Interviewer: What chemical problem does this site pose?

Designer: The target, a DUF995 domain-containing protein from Hyphomicrobiales, presents aromatic and aliphatic side chains close beside charges of both signs. A nanobody has to cover the oily surface while accommodating those charges. Every structure and binding outcome here is a computed prediction, not a measurement.

Interviewer: The target sequence is: MSGFRTLMLLGAIAGAVSTLSSGAEAAQSKMTKPPVDSTPLTSEELFKLYNNRSWIWKEGAGYFAVKQRQFNAWTAEGKGSYGLGHWFLTDPGKLCFKATWYAKAGNAIALTCFSHRKKGNVVFQKREPEGEWYAFKTAPASLSDEYRKVRPGDYVTARFNRVRTRLSQ

The starting nanobody is: EVQLVESGGGVVQPGGSLRLSCAASGSTSNVFFMAWYRQAPGKQRELVALIFSSGRIDSADSVKGRFTISRVNAKDTVYLQMNSLRPEDTALYYCYMDQQFPRSAATYWGQGTLVTVSS

In silico complex, binder last:
Amino acid sequence: MSGFRTLMLLGAIAGAVSTLSSGAEAAQSKMTKPPVDSTPLTSEELFKLYNNRSWIWKEGAGYFAVKQRQFNAWTAEGKGSYGLGHWFLTDPGKLCFKATWYAKAGNAIALTCFSHRKKGNVVFQKREPEGEWYAFKTAPASLSDEYRKVRPGDYVTARFNRVRTRLSQ
Amino acid sequence: EVQLVESGGGVVQPGGSLRLSCAASGSTSNVFFMAWYRQAPGKQRELVALIFSSGRIDSADSVKGRFTISRVNAKDTVYLQMNSLRPEDTALYYCYMDQQFPRSAATYWGQGTLVTVSS
Repeated sequence: MSGFRTLMLLGAIAGAVSTLSSGAEAAQSKMTKPPVDSTPLTSEELFKLYNNRSWIWKEGAGYFAVKQRQFNAWTAEGKGSYGLGHWFLTDPGKLCFKATWYAKAGNAIALTCFSHRKKGNVVFQKREPEGEWYAFKTAPASLSDEYRKVRPGDYVTARFNRVRTRLSQ
Repeated sequence: EVQLVESGGGVVQPGGSLRLSCAASGSTSNVFFMAWYRQAPGKQRELVALIFSSGRIDSADSVKGRFTISRVNAKDTVYLQMNSLRPEDTALYYCYMDQQFPRSAATYWGQGTLVTVSS
């Protein structure tokens, strides 16, 4: 069960990492060290990046509500799942969400965190604990920026409700 | 645990002003930000303005230039100065506190104070 839950959540977020790998520097495909001379984002900077926004993944999406720090998500991977939980910000530069994921096979709690660092006008992101660093947000914006998929507003709750209803049947 | 008590709501004519206040008590040492939200009948609760413990502020576009959030020296009391009020500002106004901990967050709401803008 833990392998399925981990793979499912990684699958939903791995679309972002896969996109970066295809658009990232080829010589830096295994960047496990932070970018040289980068500094962690502050909690205030992270809050501005994610509050009241939906992160659209390859086969899912998650919503970061400011109200009560609620996190709602759905995935279409396999027979689908939905997640309910909360998000928080922690030093150094991490966005985390802890959610219970409900699927046909059962449910599980997972903690997912992403580290953020900046250098100049570029924000770099890494999935914790073992992901690679990639350019997340640039100025001027690039078509390969994963941040292009972090959209203002709630584009999640309607599909979340449909998935939840379908899985209760 | 934290308690938030709002005051300063009332009835005011269009173009008028009100000053809302929110007093926090309890375990306030880990405040990340305090905010004002509002909820009009039939609408979702929306962020009006926030102030971080650093003193940096942000506000909704719909109230920029008219509403100002502020804090007294301690992080236990915040204000919302509301100027040039319009009928669409009619709502229940809530104080909100966000506390940030190393691996979690806590959030608190006041019970709200009603602002009615009408002739």

Numbering runs sequentially along each chain, without an antibody scheme. How do they meet?

Designer: The binder's CDR1 and CDR2 loops face a target helix bearing S43, E44 and F47. CDR3 reaches target strand residues F88 to T90 and, with the framework, the target loop from V66 to R69.

Interviewer: The first trial is P102S+S104G, in CDR3. The binder's P102 backbone hydrogen-bonds to target T90, and S104 grazes target F88. What happens?

Designer: Predicted affinity falls, and no reliable pose emerges. Losing proline and adding glycine may loosen the loop, but neither swap can be singled out. The start remains the working design.

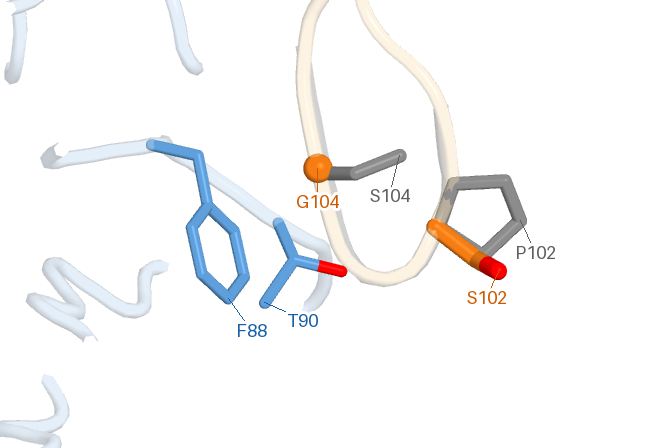
P102S+S104G near target F88 and T90, with old side chains gray, new ones orange and target residues blue. Here and below, any dashes link polar atoms that lie close in one sampled model; the description keeps to bonds found in a majority of the models.

Interviewer: What about F52V+A105V? In CDR2, F52 lies against target E44 and F47; in CDR3, A105 touches target R69.

Designer: The pair is predicted to stabilize the complex and becomes the working design. V52 keeps only E44, while V105 adds target F88. Binder F33 also gains target V66, and binder R56 no longer sits close to the like-charged target K48. Valine's branches may fill space between R69 and F88, though the swaps share the credit.

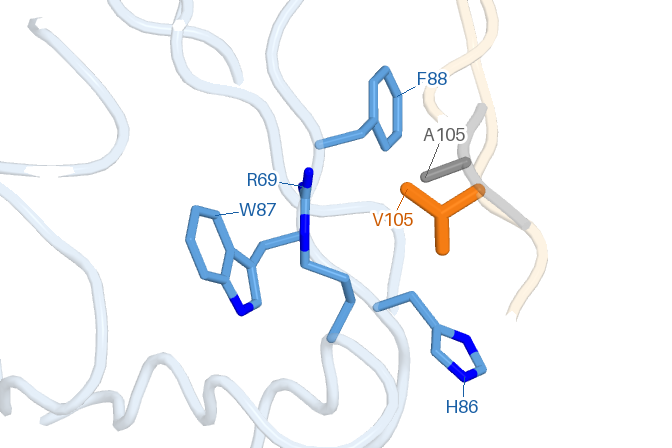
A105V with target R69, H86, W87 and F88.

Interviewer: Then comes R56G, at a CDR2 arginine that rests on target E44 and forms a salt bridge with it.

Designer: Predicted affinity rises, so G56 is carried forward. Glycine only brushes E44, and the contacts don't explain the gain. Perhaps the salt bridge fails to repay the cost of immobilizing and desolvating a long, charged side chain.

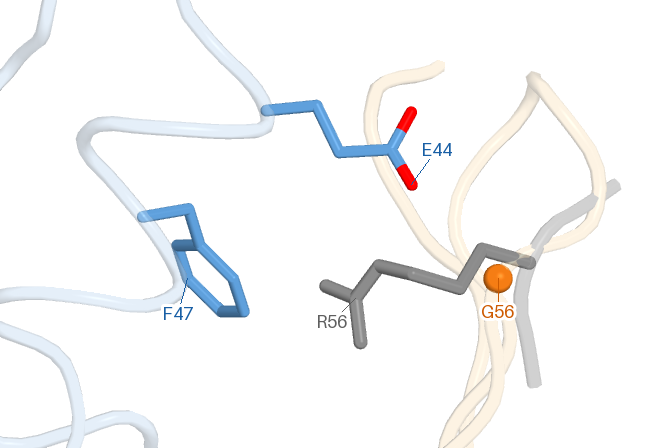
R56G with target E44 and F47.

Interviewer: And V105A+T107N? In CDR3, V105 contacts target R69 and F88, and T107 leans on target Q68.

Designer: That variant is far less likely to bind, by the model, and has no dependable pose. Both swaps remove branched side chains that may support packing. The working design stays.

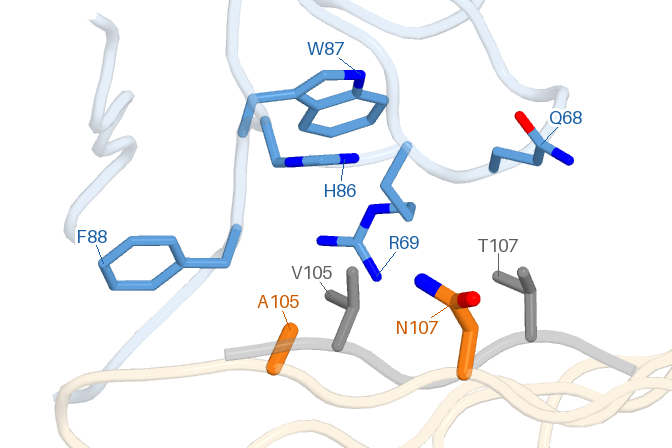
V105A+T107N with target Q68, R69 and H86 to F88.

Interviewer: Consider F33W+R103Y. F33, in CDR1, sits against target F47 and V66; R103, in CDR3, lies on target F88.

Designer: Predicted affinity falls sharply, with no trustworthy placement. Either new aromatic group could be responsible, and neither is kept.

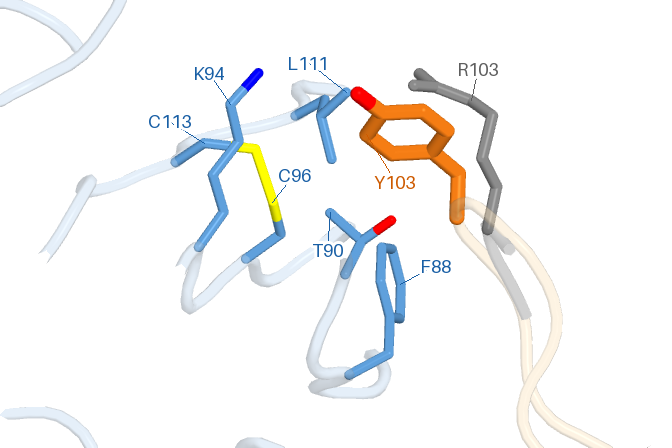
R103Y with target F88, T90, K94, C96, L111 and C113.

Interviewer: What does P102S do alone, where the backbone bonds to target T90?

Designer: It is about level by the score and isn't adopted. Serine keeps that hydrogen bond, so the proline ring seems dispensable. Suspicion for the first trial shifts toward S104G or the combination, although the working design has since changed.

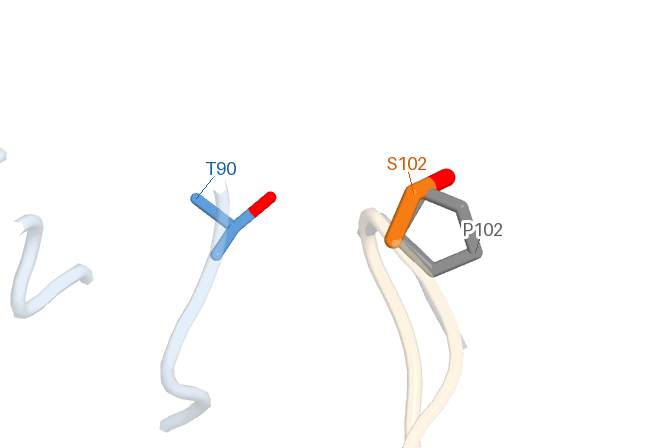
P102S beside target T90.

Interviewer: And F33W alone, replacing the ring against target F47 and V66?

Designer: It is predicted to destabilize the complex severely, and the pose becomes uncertain. Tryptophan's larger ring system probably doesn't fit where the target's helix and loop meet. That could account for the F33W+R103Y result, leaving tyrosine's effect open.

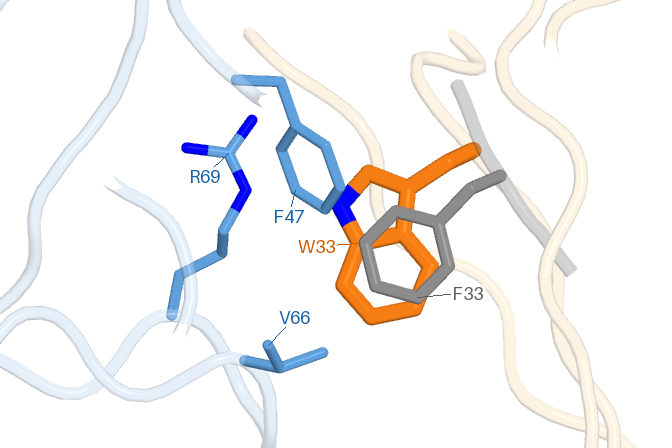
F33W with target F47, V66 and R69.

Interviewer: How does F33W+G56S fare? F33 meets target F47 and V66, while G56 skims target E44.

Designer: It is far inferior by the score, with no convincing pose. Since tryptophan alone does comparable damage, we learn little about serine.

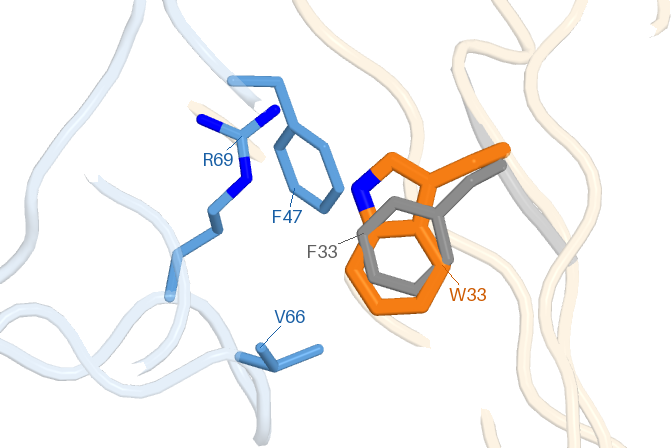
F33W, from F33W+G56S, with target F47, V66 and R69.

Interviewer: Take V105A by itself, at the valine touching target R69 and F88.

Designer: Predicted affinity falls steeply, so valine stays. Alanine retains R69 but loses F88, suggesting that the extra nonpolar reach matters in this design. This swap could also explain the V105A+T107N result without any contribution from asparagine.

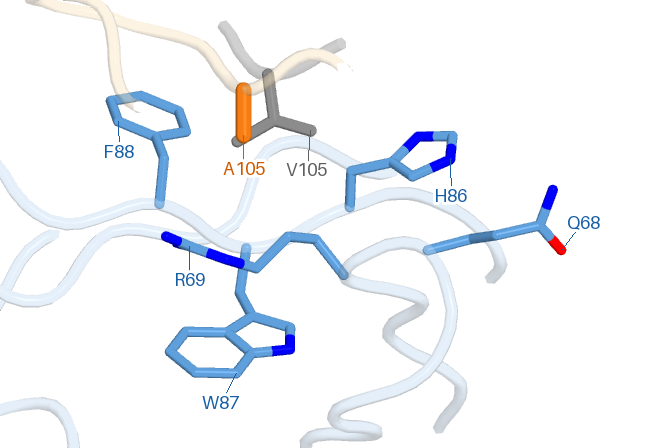
V105A with target Q68, R69 and H86 to F88.

Interviewer: Next is F33W+S104G, changing the ring on target F47 and V66 and the serine at the edge of target F88.

Designer: By the model, it is much less likely to bind, and its placement is unresolved. Tryptophan probably masks whatever glycine does.

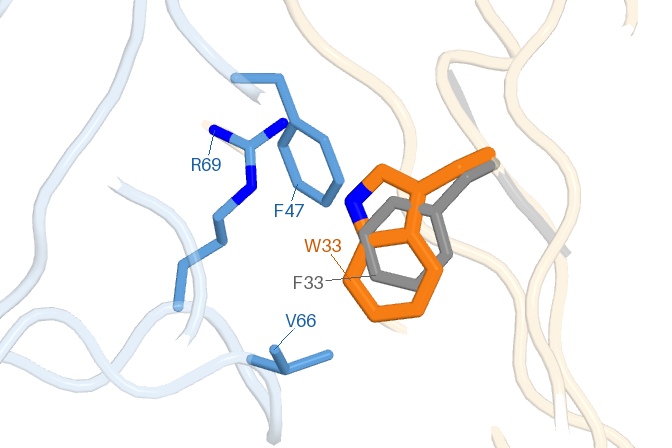
F33W, from F33W+S104G, with target F47, V66 and R69.

Interviewer: What of F33W+T107N, which alters that same ring and the threonine against target Q68?

Designer: The pair is predicted to destabilize the complex greatly and yields no credible pose. Both trials with T107N include a swap that is harmful alone, so asparagine remains unjudged.

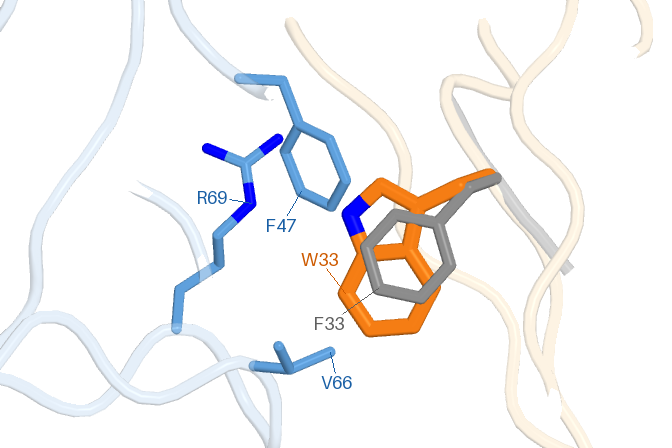
F33W, from F33W+T107N, with target F47, V66 and R69.

Interviewer: Now F32L+R103N. In CDR1, F32 covers target S43, E44, F47 and L89, while R103 rests on target F88.

Designer: Predicted affinity is essentially unchanged, and the working design stands. Leucine keeps the helix contacts but loses L89, asparagine lightly touches F88 and T90, and the binder's S53 backbone gains a hydrogen bond to E44. Both positions may be tolerant, or gains and losses may cancel.

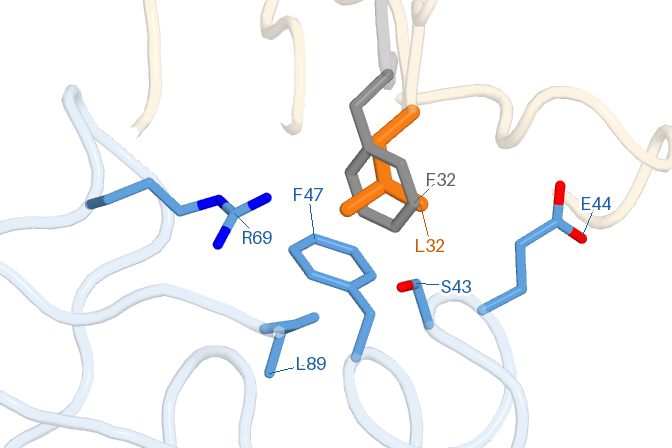
F32L with target S43, E44, F47, R69 and L89.

Interviewer: How about F33W+L50I? L50, in CDR2, presses on target F47, as F33 does alongside its contact with V66.

Designer: This trial is inferior by the score, by a wide margin, and gives no reliable pose. Rebranching the neighboring leucine evidently doesn't compensate for tryptophan, and isoleucine's own effect is unknown.

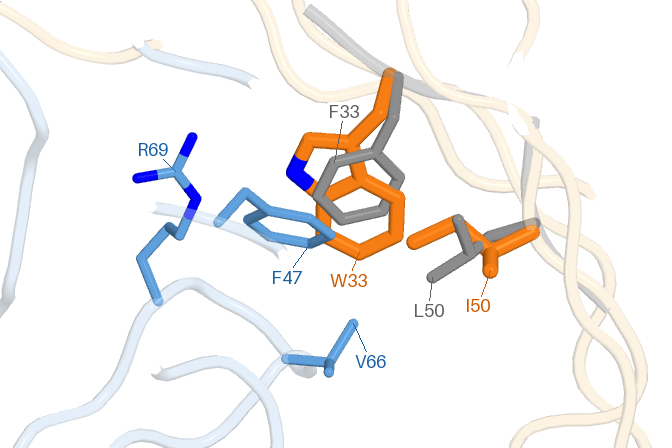
F33W+L50I laid onto the earlier design's pose, with target F47, V66 and R69.

Interviewer: D98E changes the CDR3 aspartate that lies against target R69 and makes a salt bridge to it. What follows?

Designer: Predicted affinity falls a long way, and the binder can't be placed with confidence. Glutamate preserves the charge but adds a methylene, so the salt bridge probably depends on precise reach in a tight space. Aspartate stays.

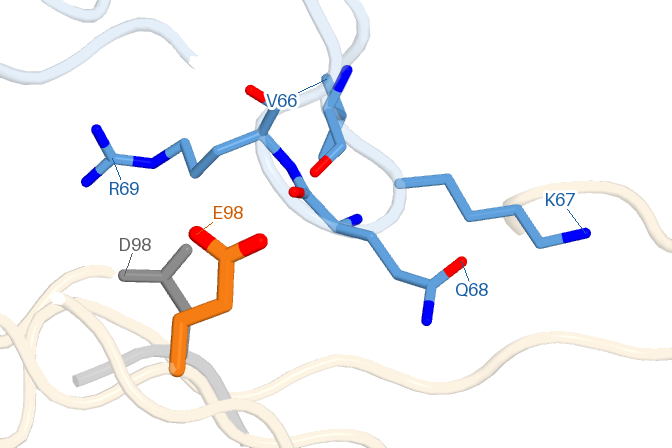
D98E laid onto the earlier design's pose, with target V66 to R69.

Interviewer: And F32Y+D98Y? F32 spans target S43, E44, F47 and L89, and D98 pairs with target R69.

Designer: The variant is far less likely to bind, by the model, with no settled pose. Replacing R69's short, acidic partner with a bulky, neutral ring is a plausible cause, though the added hydroxyl at position 32 could contribute.

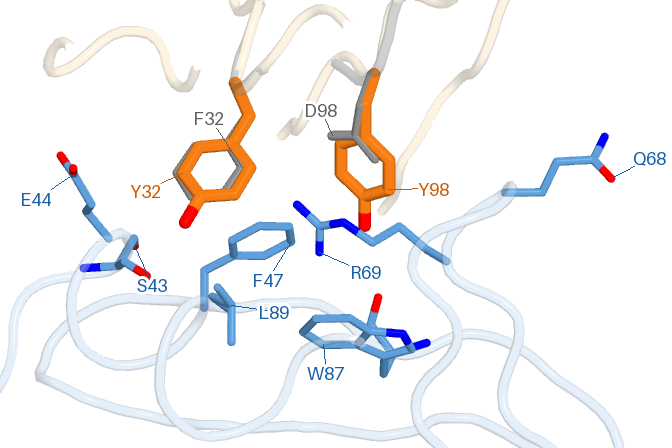
F32Y+D98Y laid onto the earlier design's pose, with target S43, E44, F47, Q68, R69, W87 and L89.

Interviewer: What does S104K do, at the CDR3 serine that grazes target F88?

Designer: It roughly ties by the score and isn't carried forward. Lysine makes the same glancing contact, suggesting that this side chain points mostly into solvent.

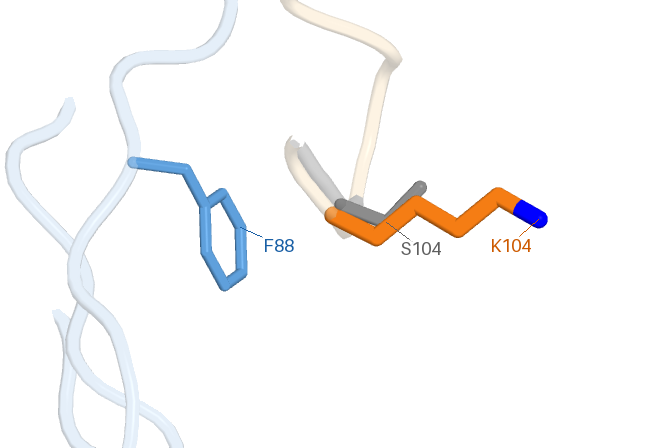
S104K beside target F88.

Interviewer: Then there is G56S+R103Y, with G56 just reaching target E44 and R103 lying on target F88.

Designer: The pair is predicted to stabilize the complex and becomes the working design. S56 hydrogen-bonds to E44, plausibly supplying a polar partner without arginine's bulk. Y103 spreads across target F88, T90, C96 and L111, a largely nonpolar strand surface suited to a flat ring. Neither swap is isolated, but their earlier poor showings probably reflect the accompanying F33W.

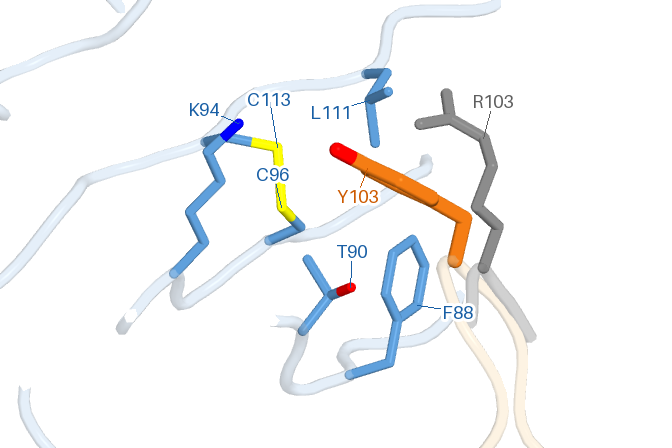
R103Y with target F88, T90, K94, C96, L111 and C113.

Interviewer: Which design is best overall?

Designer: That last one, which differs from the start by F52V+R56S+R103Y+A105V. It is far superior by the score, and its interface is predicted with confidence.

Its sequence is: EVQLVESGGGVVQPGGSLRLSCAASGSTSNVFFMAWYRQAPGKQRELVALIVSSGSIDSADSVKGRFTISRVNAKDTVYLQMNSLRPEDTALYYCYMDQQFPYSVATYWGQGTLVTVSS

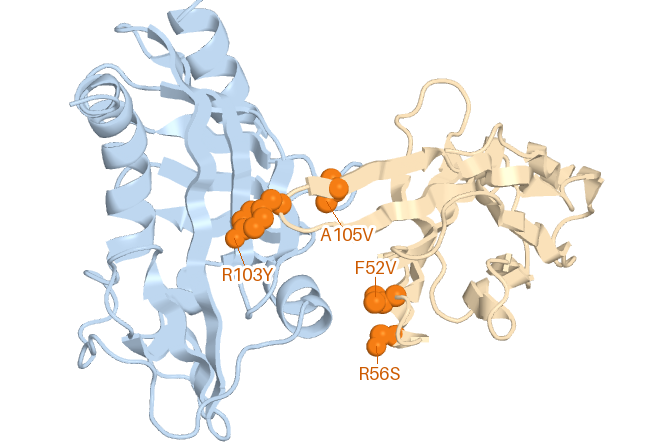
The final complex, with the target pale blue, the binder pale orange and side chains that differ from the start as orange spheres.

Interviewer: So what does this target want from a binder?

Designer: The predictions favor closely fitted nonpolar groups with short polar partners beside them. At the helix, binder F32, F33 and L50 cover target F47, while V52 rests on target E44 and S54 and S56 hydrogen-bond to it. Target R69 takes a short acid at binder position 98 and a hydrogen bond from Q100. On the strands, the predictions favor valine at 105 reaching target F88 and, together with S56, tyrosine at 103. Binder Y37, Y96, T107 and W109 line target K67 and Q68, though none is varied alone.

Binder positions 102 and 104 accept serine and lysine, respectively, without predicted gain. The predictions argue against tryptophan at 33, a longer side chain at 98, shrinking 105 to alanine and arginine at 56, despite its salt bridge.